Engineer: The target is UPF0102 protein KDE34_10815, from an Anaerolineales bacterium: MAERRQLGQWGERYAAQMLAGKGYRLLAQNWRCPAGEMDLIMQDGDALVFVEVKTRRGGWPGSPESALTEAKVTRLFAIVEHYLLQHDLSEECEWRVDAVAVELAADGTLRRCQHWPALSLDG

The starting nanobody, numbered sequentially along its chain, is: DVQLVESGGGLVQPGGSLRLSCAASESIFRGGYMAWYRQGPGEQRELVAVIAGNRYAIYADSVKGRFTISRDNAKNMVYLLMSNLRPEDTAVYYCNRLSFEPWGQGTQVTVSS

A model of the two together, with the target as the first chain:
């Protein structure tokens, strides 16, 4: 539990730094609401970007598209709604959901990091 | 009263195109995220595409690049433009609000030579 939480937190910090290198600005990390938690919320120009981060040691976490289900999409979009409402933003403001996958070697060194701007459904 | 009406299905050859339409009551349309699902013979209903009010859309991998979901907020309409159709796209297609229980009758799409 503690090791998995720390691995996830490291992956989220790494993803935030990587996205910042692409010009995104961090707005929130581990943002919570009644519908759940969003790993990162960033700004890319005029767009809000809600980011899911998956981190795995000793193997590739895979494409985020293969993990999305109707239930997960419903939860993600509910989290987005809470954020927009809390910040008095229009439902029609520009936003999207991105994913980042972080693979670490068994010894903790980074092997691969991949960013998908916009998710796909697991189909 | 709650209503979902799908239309635009038909018989089409592989590689062909169809545009499906969905008329939804205002309460369904404005109450959530709209989606297209499909159910093939003997299969479970699967989510094909989802569209938010700002028109951000997510697609299943099996249809990405071939299908386009869109919405007309003024008319409470949702569309699915299907291109480069394959026999495995044969199914009854349903539209609905995400996680909403009452379903329409759907519209049959058959892709056959």

Analyst: Every structure and binding outcome here is a prediction from a modelled interface, not a measurement.

Engineer: What does Ile58Leu+Ser99Asn do, in the binder's CDR2 and CDR3 loops?

Analyst: Computed binding goes up, and this mutant becomes the incumbent, the design to build on. Leu58 keeps isoleucine's contacts with target Phe77 and Leu121 and trades Ser120 for Val73 and Leu119, perhaps fitting this hydrophobic patch better. Asn99 retains serine's hydrogen bonds to target Glu70 and Thr74 and adds packing against Glu70. Either mutation could be responsible.

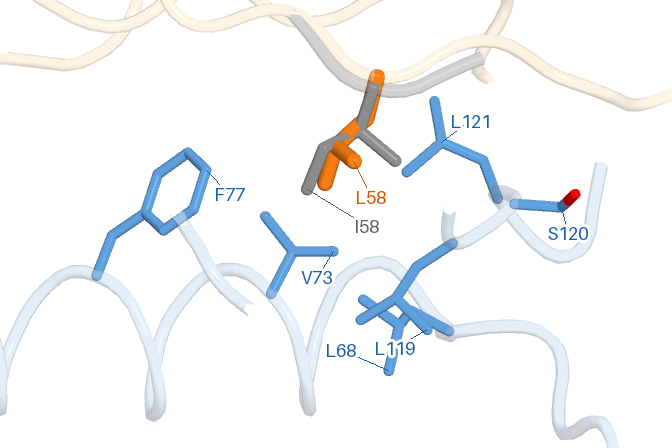
Ile58Leu is shown with the old side chain gray, the new one orange, and target residues including Val73, Phe77 and Leu119 blue. Only one of the repeated predictions is pictured each time, with dashes for its possible hydrogen bonds; the text goes by what most predictions agree on, which may be fewer bonds.

Engineer: What about Asn54Thr+Tyr56Gly+Tyr59His, all in CDR2?

Analyst: The modelled interaction gets weaker. Thr54 loses asparagine's hydrogen bonds to the backbone of target Cys93 and Trp95, while Gly56 only grazes target Phe77 and Trp95, where tyrosine packed. The binder shifts, though His59 keeps the backbone bond to target Leu121, so the other two mutations seem likelier causes.

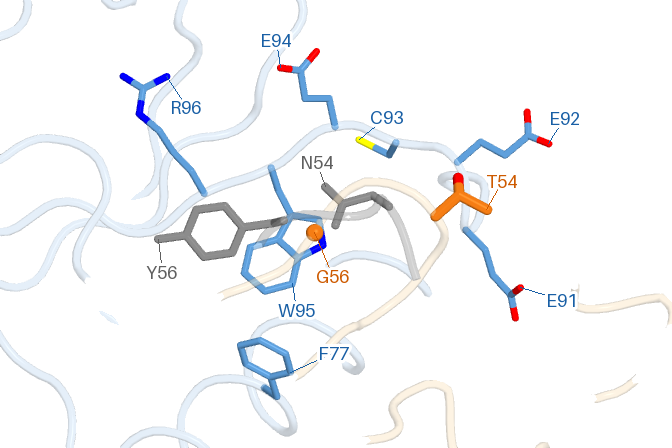
Asn54Thr+Tyr56Gly is shown with target Phe77, Cys93 and Trp95.

Engineer: And Val50Phe+Leu58Phe, in the same loop?

Analyst: Computed binding goes down sharply, and no reliable pose emerges. In the incumbent, both residues lie against target Phe77 and Leu121. Two added rings may crowd that shared space despite being hydrophobic.

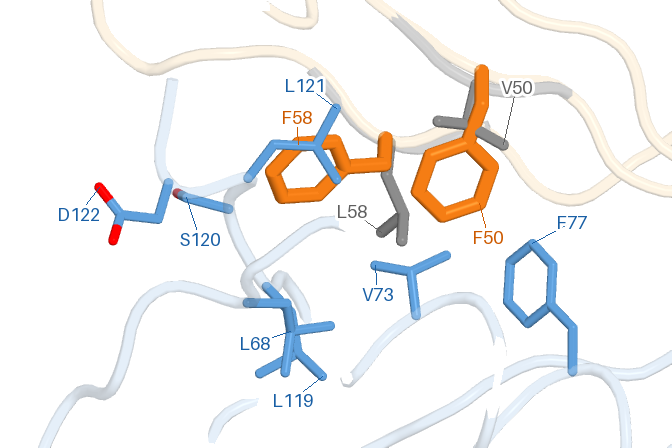
Val50Phe+Leu58Phe is overlaid on the incumbent's pose near target Val73, Phe77 and Leu121.

Engineer: How does Tyr33Phe+Gly53Glu fare, in CDR1 and CDR2?

Analyst: The modelled interaction gets much weaker, leaving the binder's placement uncertain. Phe33 lacks the hydroxyl that bonds to the backbone of target Phe77. Glu53 puts an acid where glycine brushes target Glu91 and Glu92, so repulsion may contribute.

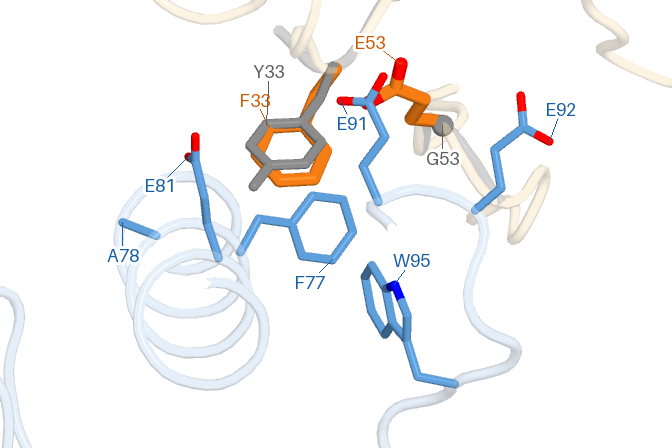
Tyr33Phe+Gly53Glu is overlaid on the incumbent's pose near target Phe77, Glu91 and Glu92.

Engineer: What happens with Ala52Leu+Asn99Tyr?

Analyst: Computed binding goes far down. Ala52 in CDR2 rests on target Trp95, and Asn99 bonds to target Glu70 and Thr74. The larger replacements may not fit, but there is no dependable pose to confirm that.

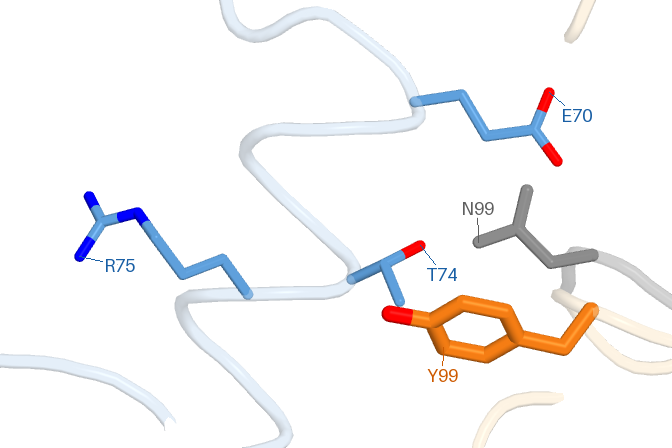
Asn99Tyr is overlaid on the incumbent's pose near target Glu70, Thr74 and Arg75.

Engineer: And Tyr56Leu+Tyr59Ile?

Analyst: This pair makes the modelled interaction much weaker, with no clear placement. Tyr56 packs against target Phe77, Trp95 and Arg96 and bonds to Val97's backbone; leucine has neither its flat ring nor its hydroxyl. Tyr59 bonds through its own backbone, so the contacts do not explain any cost of isoleucine.

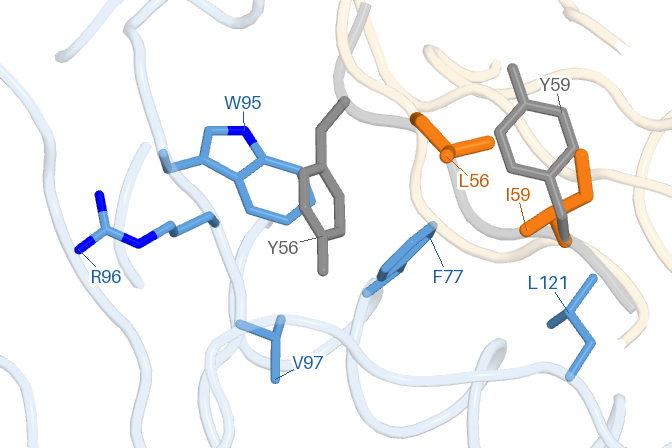
Tyr56Leu+Tyr59Ile is overlaid on the incumbent's pose near target Phe77, Trp95 and Leu121.

Engineer: What does Tyr56Phe+Leu58Glu give?

Analyst: Computed binding goes down steeply, and the pose is unreliable. Phe56 keeps the ring but drops the hydroxyl. Glu58 puts a charge where leucine meets target Val73, Phe77, Leu119 and Leu121, and burying it there is probably costly.

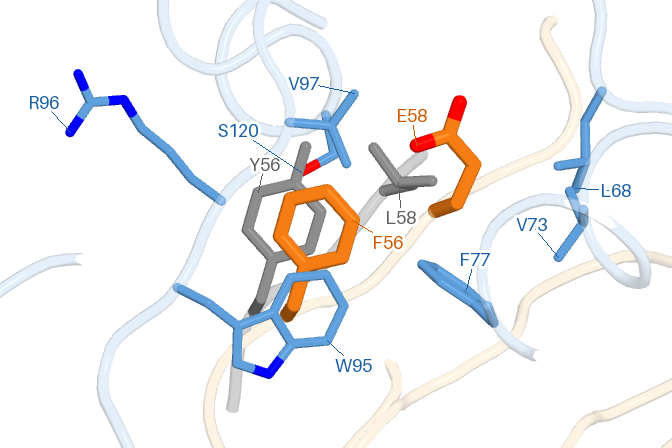
Tyr56Phe+Leu58Glu is shown with target Val73, Phe77 and Trp95.

Engineer: How about Asn54Ser+Ala57Thr+Asn99Phe?

Analyst: The modelled interaction gets weaker, and the binder shifts. The shorter Ser54 loses the bonds to target Cys93 and Trp95. Thr57 skims target Phe77, where alanine had no lasting contact. Phe99 packs against target Glu70 and Ala71 but gives up the Thr74 hydrogen bond. The new packing apparently fails to repay the losses.

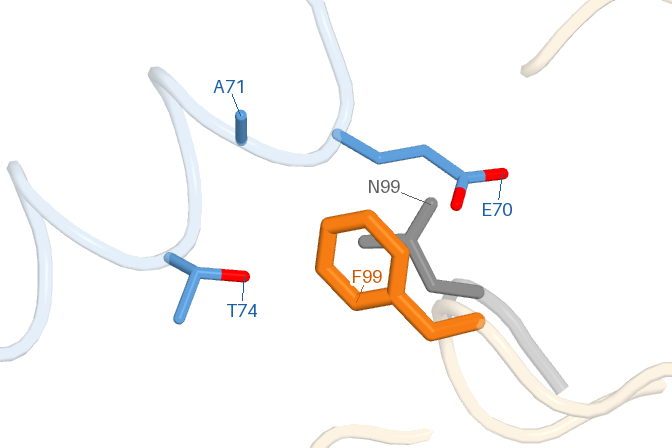
Asn99Phe is shown in the mutant's pose with target Glu70, Ala71 and Thr74.

Engineer: And Asn54Glu+Asn99Phe?

Analyst: Computed binding goes down. Glu54 loses asparagine's contacts, plausibly because its side chain cannot donate hydrogen bonds and target Glu92 repels it. Phe99 again lies against target Glu70 and Ala71, now bonding to neither Glu70 nor Thr74.

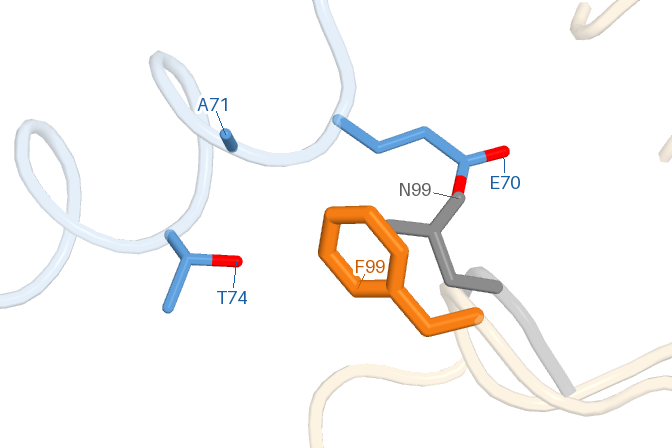
Asn99Phe appears in this mutant's pose beside target Glu70, Ala71 and Thr74.

Engineer: What comes of Leu58Glu+Leu98Thr+Asn99Phe?

Analyst: A far weaker modelled interaction, without a trustworthy pose. Glu58 again brings charge to the hydrophobic patch, Thr98 shortens a CDR3 side chain that touches target Glu70, and Phe99 removes the amide that bonds to target Thr74. Their effects cannot be separated.

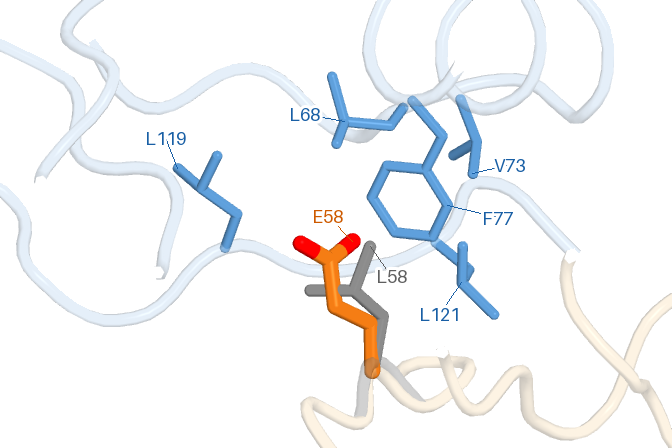
Leu58Glu is overlaid on the incumbent's pose near target Val73, Phe77 and Leu119.

Engineer: How does Leu58Pro+Tyr59Asn do?

Analyst: Computed binding goes down a long way, and the placement is unresolved. Proline lacks leucine's reach and restricts the backbone, which might also disturb the neighbouring bond from binder residue 59 to target Leu121.

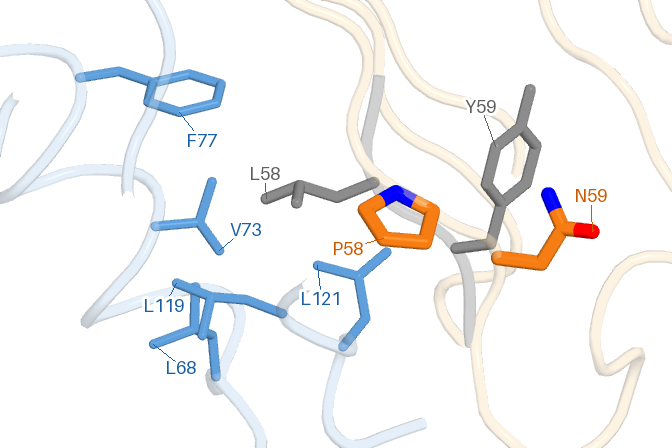
Leu58Pro+Tyr59Asn is overlaid on the incumbent's pose near target Phe77, Leu119 and Leu121.

Engineer: And Gly32Ser+Gly53Pro+Asn99Gly, one in each CDR?

Analyst: The modelled interaction gets much weaker, with no convincing pose. Gly99 has no side chain to offer target Thr74, and Pro53 may distort CDR2. Gly32 has no stable target contact, so the contacts say nothing about serine there.

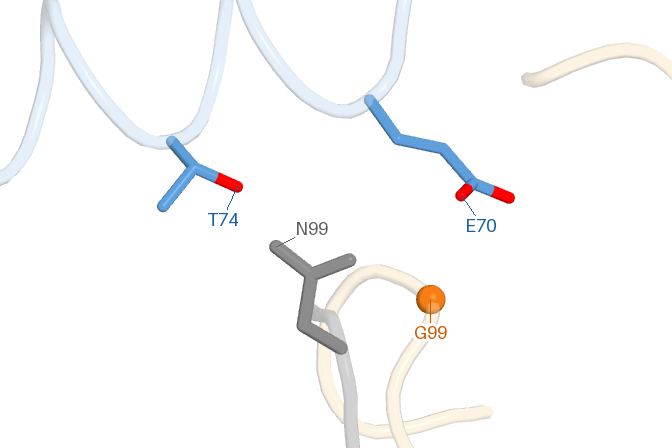
Asn99Gly is shown with target Glu70 and Thr74.

Engineer: What about Asn54Gln+Tyr56Asn?

Analyst: The modelled interaction gets stronger, making this the new incumbent. Asn56 gives up tyrosine's broad packing but still touches target Trp95 and takes over Asn54's bonds to the Cys93 and Trp95 backbone. Gln54 and binder Arg55 now bond to target Glu92. This suggests that the target's backbone can accept an amide from either position.

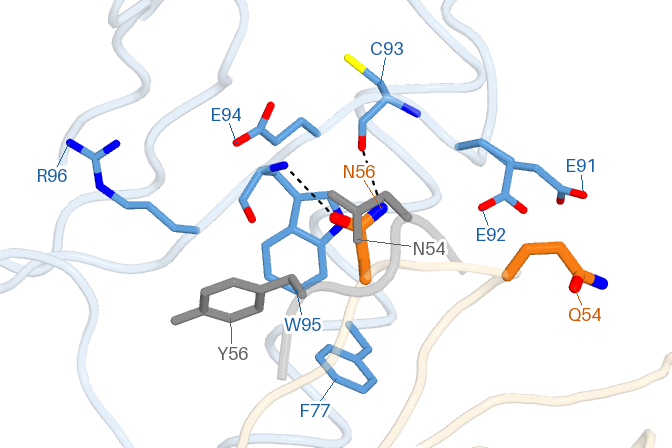
Asn54Gln+Tyr56Asn is shown with target Glu92, Cys93 and Trp95.

Engineer: How does Gln54Asn+Arg55Gly+Asn56Phe compare with that?

Analyst: Computed binding goes up, and this mutant takes over as incumbent. The bonds from positions 54 and 55 to target Glu92 disappear, but Asn54 reclaims the backbone of target Cys93 and Trp95. Phe56 spreads across target Phe77, Trp95, Arg96, Val97 and Ala118. The pose shifts, bringing binder framework Leu47 against target Leu68 and Thr69. Combining backbone bonds with ring packing may explain the gain, perhaps helped by Gly55's flexibility.

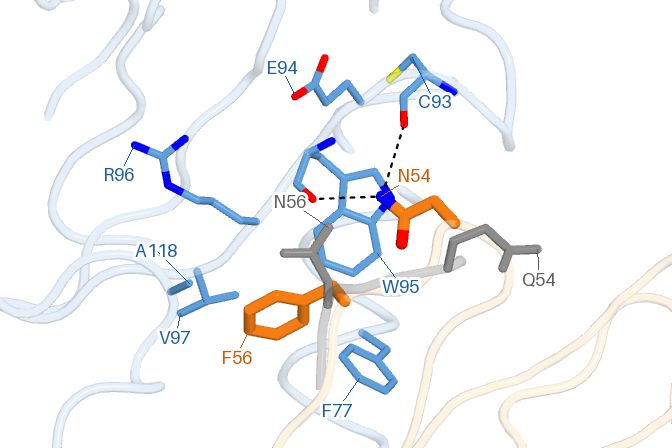
Gln54Asn+Asn56Phe is shown in the mutant's pose with target Phe77, Cys93, Trp95 and Ala118.

Engineer: And Leu58Gln+Tyr59Arg?

Analyst: Computed binding goes down heavily, with no reliable placement. The incumbent's Leu58 now sits against target Leu68, Val73 and Phe77, probably a poor setting for polar glutamine. Tyr59 only grazes target Leu68, so arginine's part is unclear.

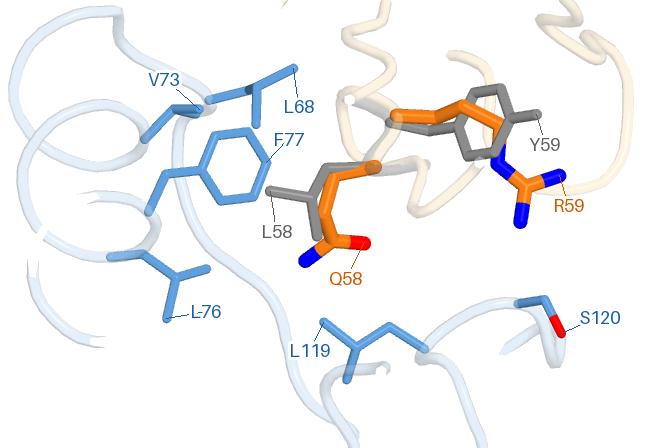
Leu58Gln+Tyr59Arg is overlaid on the incumbent's pose near target Leu68, Val73 and Phe77.

Engineer: What does Tyr33Val+Leu98His+Asn99Phe do?

Analyst: It makes the modelled interaction far weaker and the pose uncertain. Tyr33 now bonds to target Glu81, and Asn99 to target Thr74; neither replacement side chain can do that. His98 also brings polarity where leucine meets target Val73. Any of these could matter.

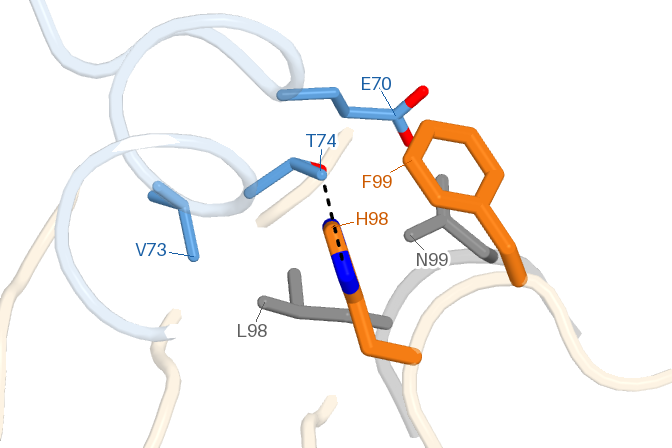
Leu98His+Asn99Phe is shown with target Glu70, Val73 and Thr74.

Engineer: How about Tyr33Gly+Val50Ile+Asn54Lys?

Analyst: Computed binding goes far down, leaving no dependable pose. Gly33 removes the ring lying on target Phe77 and Glu81, and Ile50 adds bulk beside target Val73 and Phe77. Long, charged Lys54 seems unlikely to reproduce asparagine's bonds to the target backbone.

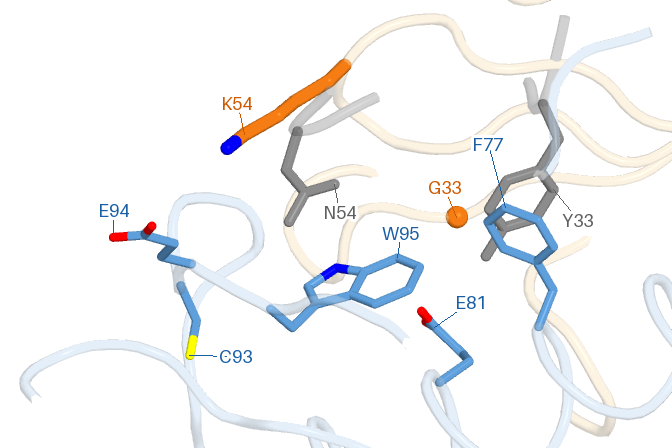
Tyr33Gly+Asn54Lys is shown with target Phe77, Glu81, Cys93 and Trp95.

Engineer: And Phe56His+Leu98Asn?

Analyst: The modelled interaction gets much weaker. Both replacements are more polar, one where Phe56 meets target Phe77 and Trp95, the other where Leu98 meets target Val73. Lost hydrophobic packing is plausible, though the new contacts are unresolved.

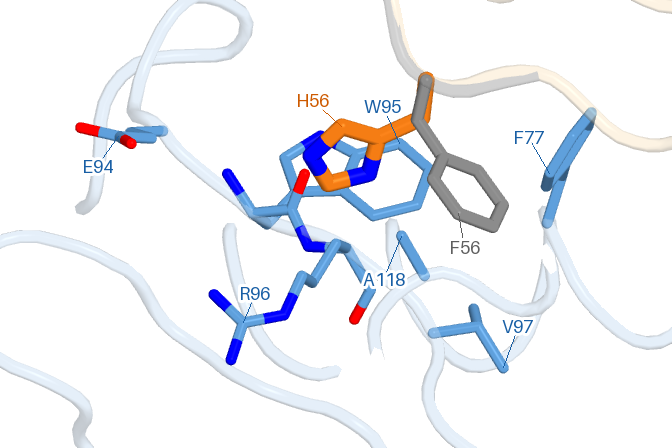
Phe56His is overlaid on the incumbent's pose near target Phe77, Trp95 and Val97.

Engineer: Which design comes out best?

Analyst: The one carrying Arg55Gly+Tyr56Phe+Ile58Leu+Ser99Asn. Its computed binding is far above the starting design's, and its interface is predicted with moderate confidence. Its sequence is: DVQLVESGGGLVQPGGSLRLSCAASESIFRGGYMAWYRQGPGEQRELVAVIAGNGFALYADSVKGRFTISRDNAKNMVYLLMSNLRPEDTAVYYCNRLNFEPWGQGTQVTVSS

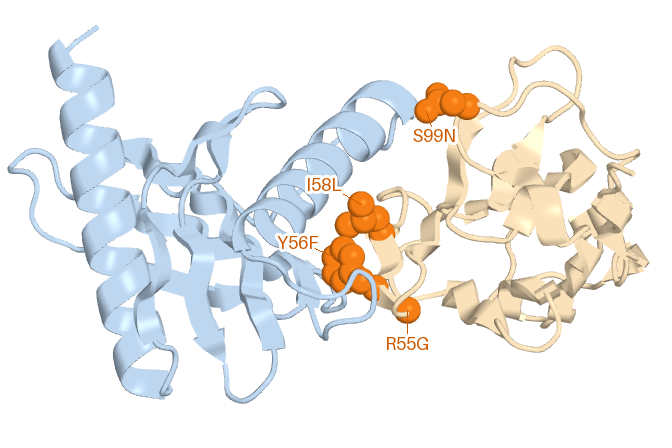
The final complex shows the target in pale blue, the binder in pale orange, and side chains that differ from the start as orange spheres.

Engineer: What does this target want from a binder?

Analyst: The predictions favor moderately sized hydrophobic side chains, binder Val50, Leu58 and Leu98, over the patch formed by target Leu68 and helix residues Val73 and Phe77. They also favor a CDR2 asparagine bonding to the backbone of target Cys93 and Trp95. It can sit at 54 or 56, but the best design pairs Asn54 with Phe56 and keeps a small Ala52 against Trp95. Binder Tyr33, framework Tyr37 and Asn99 supply hydrogen bonds to target Glu81, Glu70 and Thr74, respectively.

The predictions disfavor polar, charged or proline residues at binder position 58, paired rings at 50 and 58, charge at 54, polar residues at 98, aromatics or glycine at 99, and replacing Tyr33 or Gly53. Every mutant combines mutations, so these preferences for single positions remain inferences.